# A Minibinder Against IpgF, Step by Step

The target is IpgF, a protein from Enterobacteriaceae.

Target sequence: MSRFVFILLCFIPHLGRADCWDKAGERYNIPSSLLKAIAEKESGFNKSAVNVNNNGSKDYGIMQINDFHSKRLREMGYSEEMLISHPCLSVHYAAKLLNEFMMMYGRGWEAVGAYNAGTSPKKKKERLKYAEDIYRRYLRIAAESKQNNRRI

The binder is a helical miniprotein of 68 residues.

Starting sequence: MTDKEILISLYEQAQKAVLENDSERYRELAEEIEKYVENLSGPEAEELRQKAKEFFEHLEVVKEEMKQ

The two are predicted to dock like this:
């Protein structure tokens, strides 16, 4: 009963447009629901989020990109303020970072864990703990997207 | 000035042109950046060409978002 396809609304509004979650996911072969799962965990989708870590570094924007990773963007003239004011830049750069971790660990869940816990050999438990949380969120978000499509 | 310092200055100018919607200035700067990295030689040249590609890729994301 709750599984419909939105014939007019879903087809017409999405013709010729893809949101930046889909574009970033397509660019790096990462499900857009996985990127959204990370955004939910990191910021609750708050594009203006800024958090200070114990070591004094900061995490910026909807994807909570750390100072360590944003240094490369600064070297190309992209400020941390732009990660906040341009959430699609944050989503794209986070997908790029996740793809880099996947080149290191393989296209699996330890790479997802590295997004939060980094790549230290001593941090494997922390990587897997983060990945487990993201996996639960990913399954829920992916299922909600599938049910919304079927509700049309 | 080093090649890196020259390119960083051009990147900042191109980004400013995009944020200000100055498409003629952006076109001129993009061409200047592309010509600069194409003509580079030496051990860092390919790295700098790859960074220029990344700069433009990120800038296209910003430009597309600004249209919304």
């Amino acid at each position: 009963m709750s599984r419909f396809v939105f014939i007019l609304l879903c087809f017409i509004p999405h013709l010729g447009r893809a949101d930046c979650w889909d574009k970033a996911g397509e660019r790096y072969n990462i499900p857009s629901s996985l990127l959204k799962a990370i955004a939910e965990k990191e910021s609750g989708f708050n594009k203006s989020a800024v958090n200070v870590n114990n070591n004094g570094s900061k995490d910026y924007g909807i994807m909570q990109i750390n100072d360590f990773h944003s240094k490369r963007l600064r070297e190309m003239g992209y400020s941390e303020e732009m990660l906040i004011s341009h959430p699609c830049l944050s989503v794209h750069y986070a997908a790029k970072l996740l793809n880099e971790f996947m080149m290191m660990y393989g296209r699996g869940w330890e790479a997802v864990g590295a997004y939060n816990a980094g790549t230290s050999p001593k941090k494997k438990k922390e990587r897997l703990k983060y990945a487990e949380d993201i996996y639960r969120r990913y399954l829920r978000i992916a299922a909600e997207s599938k049910q919304n499509n079927r509700r049309i | 000035m080093t090649d890196k310092e020259i390119l960083i200055s051009l990147y900042e100018q191109a980004q400013k042109a995009v944020l200000e919607n100055d498409s003629e200035r952006y076109r001129e700067l993009a061409e200047e950046i592309e010509k600069y990295v194409e003509n580079l030689s030496g051990p860092e040249a390919e790295e700098l060409r790859q960074k220029a590609k990344e700069f433009f890729e990120h800038l296209e994301v910003v430009k597309e978002e600004m249209k919304q």

The site on IpgF spans helical residues around Lys23, Met76 and His92 and loops bearing Gly77, Tyr78 and His86. The binder meets it with helix 1 and helix 3. All structures and binding outcomes here are computed, not measured.

Each step edits the parent, the best design so far. Edited residues belong to the binder, and their contact partners to the target.

## Step 1

Glutamate 57 goes to leucine and glutamate 65 to threonine, both in helix 3. Glu57 forms a salt bridge with Arg27 and hydrogen bonds with Tyr28 and His92; Glu65 lies against His86, Pro87 and Cys88.

The pair is predicted to weaken binding greatly. No reliable complex emerges, and lost polar contacts at either position could be responsible.

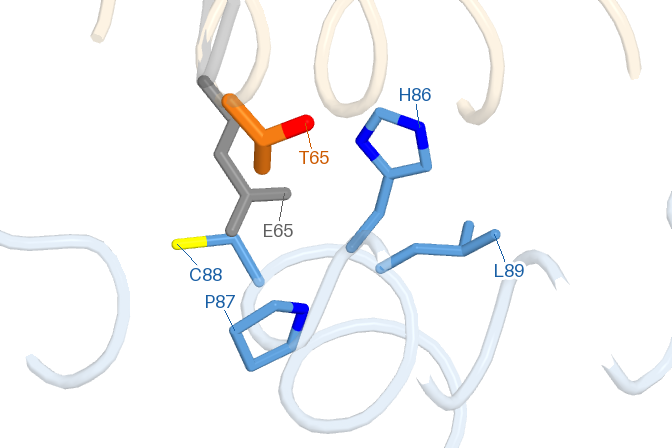
Glutamate 65 to threonine near His86 and Cys88, overlaid on the parent's pose, with the old side chain gray, the new orange and target residues blue. Each close-up shows one of several predicted models, with close polar atoms joined by dashes; the description keeps to bonds found in a majority of the models.

## Step 2

Valine 61, resting on Cys88 and His92 from helix 3, goes to leucine.

Predicted affinity falls far below the parent's, and the binder's placement becomes uncertain. Both residues are hydrophobic, so the likely problem is fit: leucine reaches farther and branches differently.

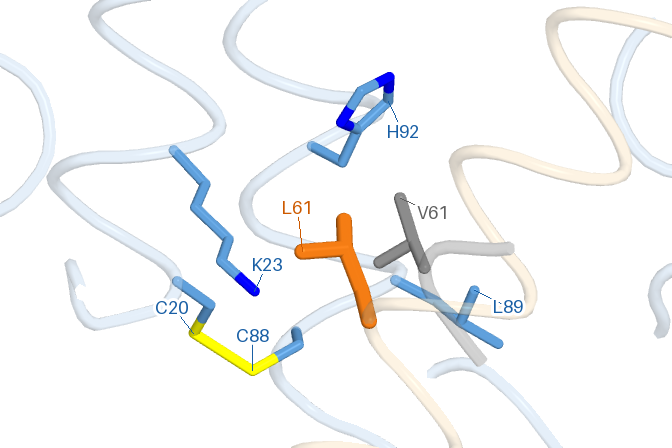
Valine 61 to leucine, with Cys88, Leu89 and His92.

## Step 3

Leucine 19 goes to isoleucine and glutamate 57 to glycine. Leu19, in helix 1, touches Met82; Glu57 engages Arg27, Tyr28 and His92.

Put simply, this binder is expected to stick far less tightly, and it finds no convincing pose. Glycine removes the polar contacts and tends to loosen helices, though isoleucine may contribute.

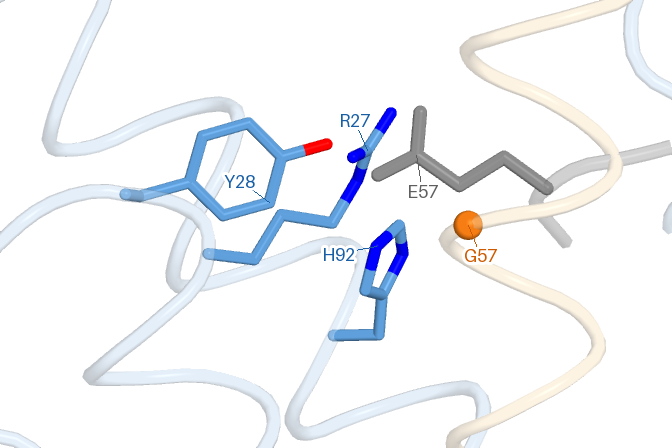
Glutamate 57 to glycine, with Arg27, Tyr28 and His92.

## Step 4

In helix 3, phenylalanine 55 goes to aspartate and glutamate 64 to leucine. Phe55 lies against Met76 and Tyr78, while Glu64 pairs with Lys23.

The computation predicts much weaker binding, with no dependable pose. One edit brings charge to a hydrophobic patch and the other removes a salt bridge; either could be costly.

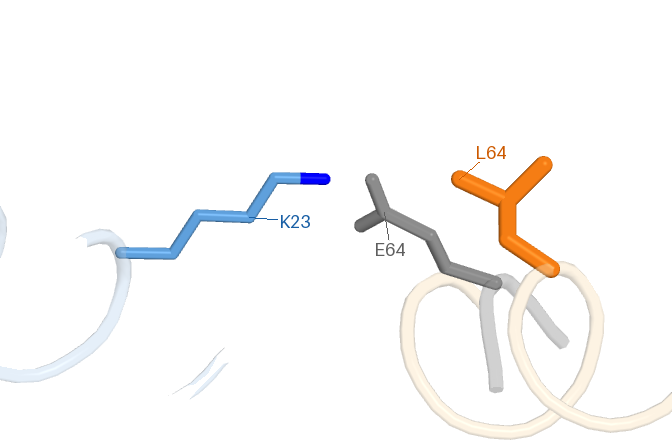
Glutamate 64 to leucine beside Lys23, overlaid on the parent's pose.

## Step 5

Isoleucine 8 goes to leucine and glutamate 65 to aspartate. Ile8, in helix 1, touches Glu75; Glu65 contacts His86 and Pro87 and hydrogen-bonds to the Cys88 backbone.

Predicted affinity improves, making this the new parent. Leu8 only grazes the stretch from Arg74 to Gly77, while Asp65 hydrogen-bonds to His86 and touches Cys88. The binder's Gln15 leaves Met82, settles against Gly77 and gains a hydrogen bond to the Met76 backbone. The shorter acid may suit His86, but neither edit is tested alone.

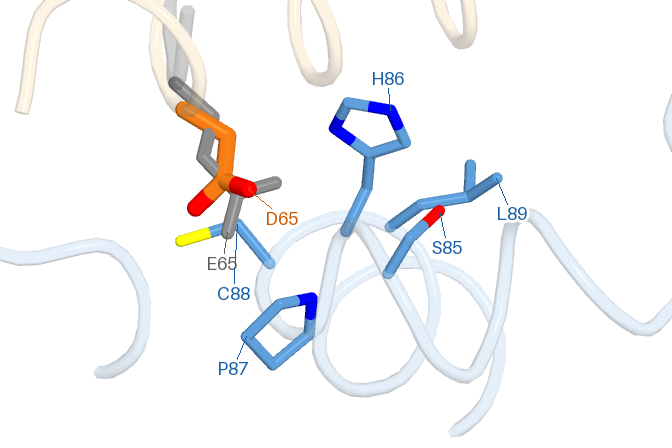
Glutamate 65 to aspartate, with His86, Pro87 and Cys88.

## Step 6

Glutamate 57, the partner of Arg27, Tyr28 and His92, goes to proline.

The modelled binder holds far less tightly and has no trustworthy placement. Proline can distort a helix, but leucine and glycine here also accompany steep declines, suggesting that the carboxylate matters.

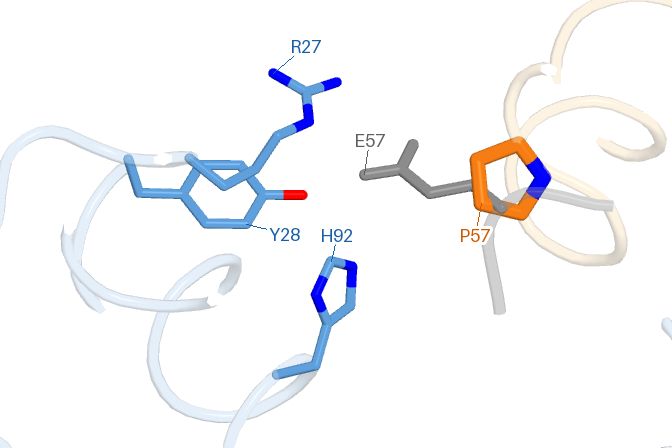
Glutamate 57 to proline near Arg27, Tyr28 and His92, overlaid on the parent's pose.

## Step 7

Glutamate 12 goes to phenylalanine and valine 62 to threonine. Glu12, in helix 1, brushes Gly77; Val62, in helix 3, nestles among Met82, His86 and Leu89.

These edits are predicted to weaken binding sharply, leaving the pose unresolved. Threonine's hydroxyl may be unwelcome in largely nonpolar surroundings, or the new ring may crowd the loop.

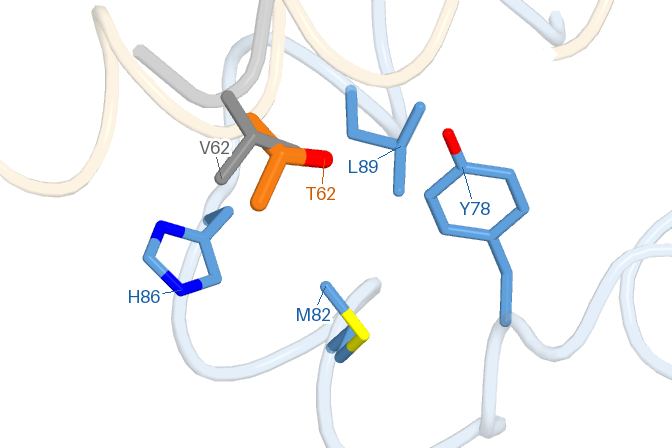
Valine 62 to threonine near Met82, His86 and Leu89, overlaid on the parent's pose.

## Step 8

Leucine 59 goes to tyrosine and glutamate 64 to glutamine. Leu59, in helix 3, touches Tyr78 and hydrogen-bonds to it through its own backbone; Glu64 pairs with Lys23.

Computed affinity drops steeply, and no credible complex forms. Tyrosine may fit poorly beside Tyr78, and neutral glutamine cannot keep the salt bridge.

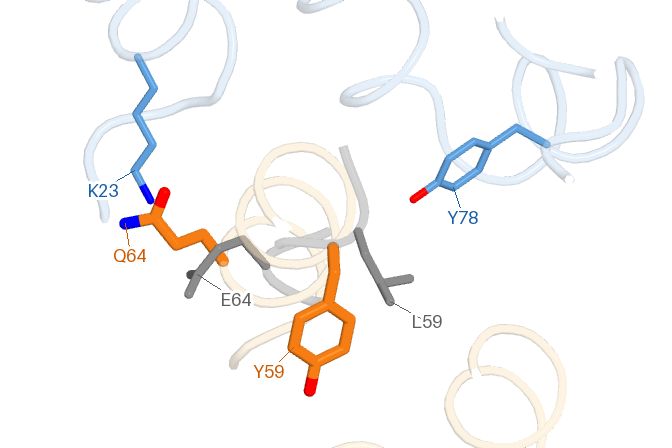
Leucine 59 to tyrosine and glutamate 64 to glutamine near Tyr78 and Lys23, overlaid on the parent's pose.

## Step 9

Leucine 8 goes to arginine and histidine 58 to leucine. Leu8 skims the target from Arg74 to Gly77; His58, in helix 3, sits against Leu73, Tyr78 and Leu89.

In short, this binder is expected to stick more tightly, and both edits carry forward. Arg8 hydrogen-bonds to the Arg74 backbone and touches Gly77. Leu58 fits among Tyr78, Leu89, His92 and Tyr93. A long donor at the rim and a nonpolar residue in the center are both plausible sources of the gain.

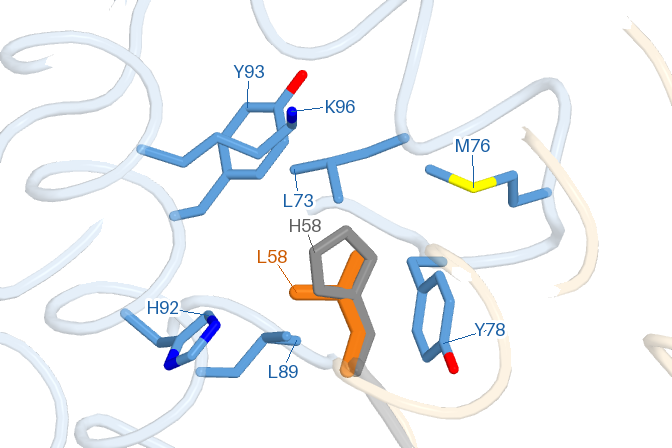
Histidine 58 to leucine, with Tyr78, Leu89, His92 and Tyr93.

## Step 10

Leucine 19 goes to glutamine and aspartate 65 to serine. Leu19 now just brushes His86; Asp65 hydrogen-bonds to it and touches Cys88.

The pair is predicted to weaken binding. Gln19 gains a hydrogen bond to His86, but Ser65 scarcely reaches His86 or Cys88. The new bond apparently does not replace what the acid provides.

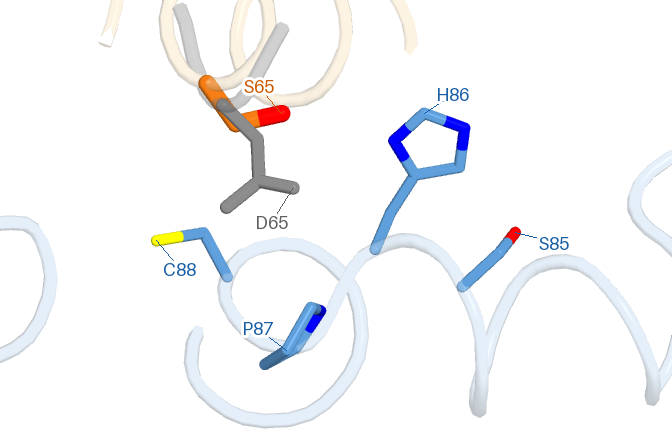
Aspartate 65 to serine, with His86 and Cys88.

## Step 11

In helix 3, lysine 51 goes to phenylalanine and glutamate 54 to proline. Lys51 forms a salt bridge with Glu75; Glu54 forms one with Lys96 and touches Met76.

Predicted affinity declines severely, with no secure pose. Proline within the helix is a natural suspect, although the edits also remove both salt bridges.

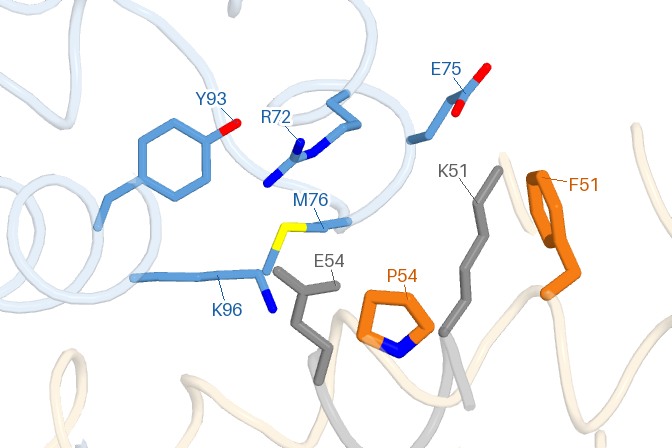
Lysine 51 to phenylalanine and glutamate 54 to proline, with Glu75, Met76 and Lys96.

## Step 12

Leucine 59, lying against Tyr78, goes to alanine.

The binder is expected to stick less tightly. Ala59 keeps the backbone hydrogen bond but loses the packing, probably because it is too short. In helix 1, the binder's Gln15 and Leu19 gain contact with Met82, while its Arg8 leaves Gly77.

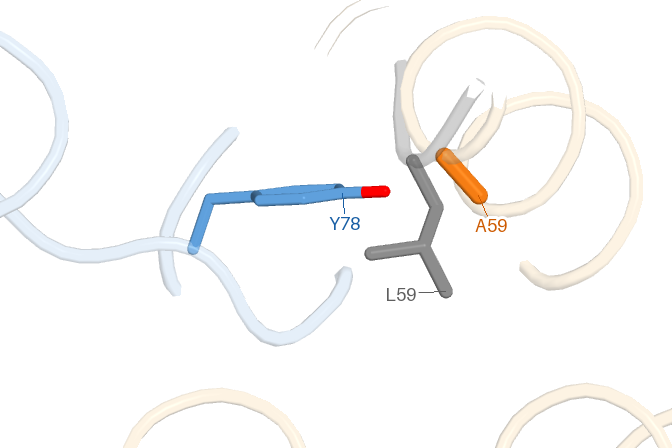
Leucine 59 to alanine, beside Tyr78.

## Step 13

Arginine 8 goes to tryptophan and valine 61 to glutamine. Arg8 engages the Arg74 backbone and Gly77; Val61 rests on Cys88 and His92.

The model predicts far weaker binding and cannot place the binder with confidence. As in step 2, a longer residue at 61 may not fit, but tryptophan could also be at fault.

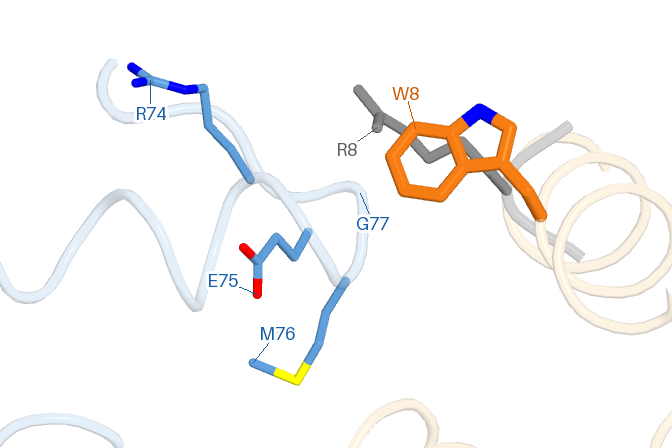
Arginine 8 to tryptophan, with Arg74 through Gly77.

## Step 14

Glutamate 54 goes to lysine and leucine 58 to asparagine. Glu54 contacts Met76 and Lys96; Leu58 sits among Tyr78, Leu89, His92 and Tyr93.

Computed affinity lies far below the parent's, and the pose is undetermined. Lysine may repel Lys96, while asparagine probably fills the central pocket poorly.

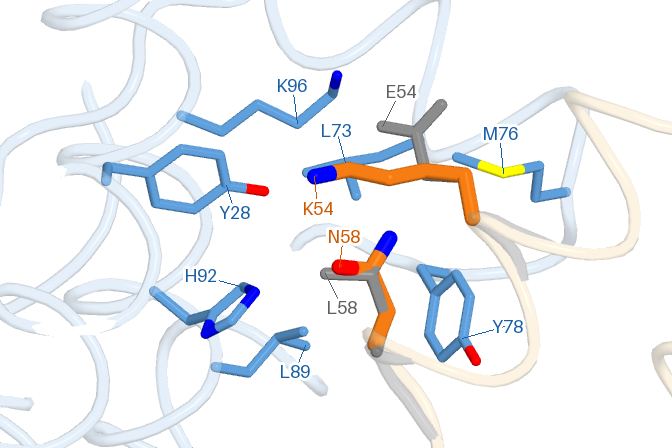
Glutamate 54 to lysine and leucine 58 to asparagine near Lys96, Tyr78 and Leu89, overlaid on the parent's pose.

## Step 15

Leucine 59 goes to valine and glutamate 64 to arginine. The old residues contact Tyr78 and Lys23, respectively.

Put simply, the predicted grip loosens. Val59 retains only the backbone hydrogen bond, and Arg64 sets a positive charge beside Lys23. The binder's Arg8 and Gln15 lose hydrogen bonds to the target backbone, despite added packing on Met82 and Tyr78. Reduced reach and repulsion may both contribute.

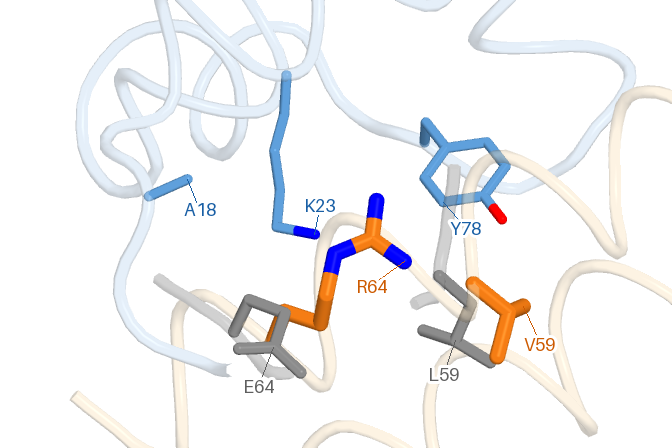
Leucine 59 to valine and glutamate 64 to arginine, with Tyr78 and Lys23.

## Step 16

Lysine 51, which forms a salt bridge with Glu75, goes to leucine.

This edit is predicted to strengthen binding and joins the parent. Leu51 lies against Arg72 and Met76, and the binder's Leu58 now reaches Met76 too. Nonpolar cover for this methionine seems worth more than the salt bridge.

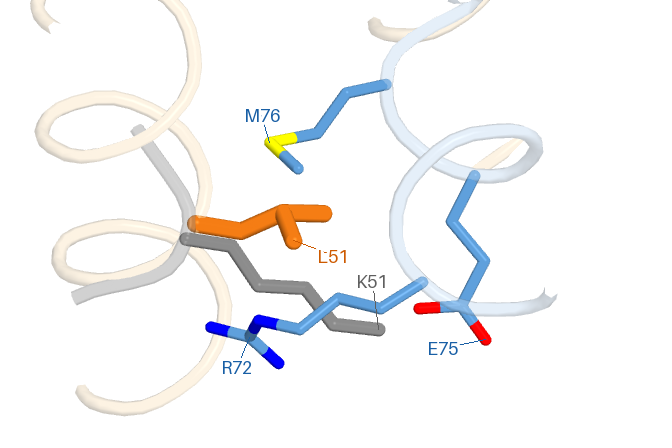
Lysine 51 to leucine, with Arg72, Glu75 and Met76.

## Step 17

Leucine 19 goes to tyrosine and phenylalanine 55 to leucine. Leu19 grazes His86; Phe55 contacts Met76 and Tyr78.

Predicted affinity declines. Tyr19 hydrogen-bonds to His86, while Leu55 touches Leu73 and Met76 but loses Tyr78. Along helix 1, the binder's Lys4 and Leu7 gain contacts around Glu75 and Met76, as its Tyr11 and Gln15 lose some. Losing the ring may unsettle the interface, though the edits cannot be separated.

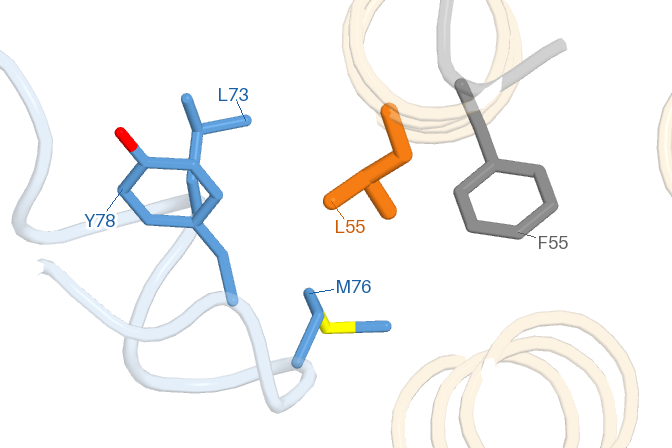
Phenylalanine 55 to leucine, with Leu73, Met76 and Tyr78.

## What the target asks of a binder

The best design comes from step 16 and carries Arg8, Leu51, Leu58 and Asp65. It has a confidently modelled interface and is predicted to bind far better than the start.

Final sequence: MTDKEILRSLYEQAQKAVLENDSERYRELAEEIEKYVENLSGPEAEELRQLAKEFFELLEVVKEDMKQ

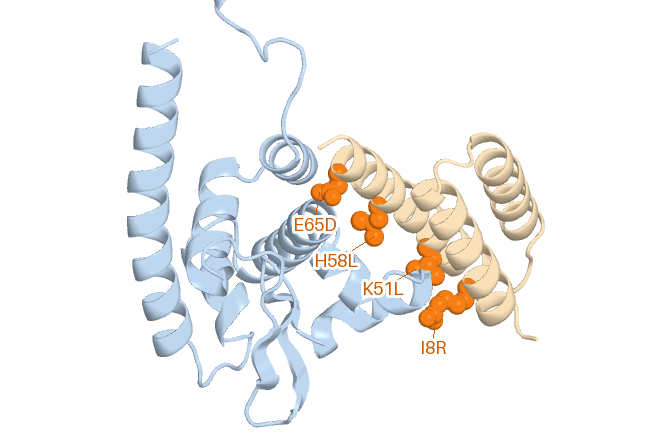
The final complex, with the target pale blue, the binder pale orange and the side chains changed from the start as orange spheres.

The predictions favor a nonpolar center on helix 3. The binder's Leu51, Phe55 and Leu58 cover the target's Met76, the last two also meeting Tyr78. Compact valines at 61 and 62 fit the surface around Cys88 and Leu89, and leucine outperforms alanine at 59.

Around this center, they favor acids: binder Glu54 for target Arg72 and Lys96, Glu57 for Arg27 and His92, Glu64 for Lys23, and Asp65 for His86 and the Cys88 backbone. From helix 1, the binder's Arg8 and Gln15 supply hydrogen bonds to the target backbone at Arg74, Met76 and Gly77, while its Tyr11 adds cover for Met76.

They disfavor proline in helix 3, longer side chains at 61, small polar or charged residues in the center, and removing or reversing the surrounding acids. Much of this rests on paired edits; the preferences at 51, 57, 59 and 61 have the support of single ones.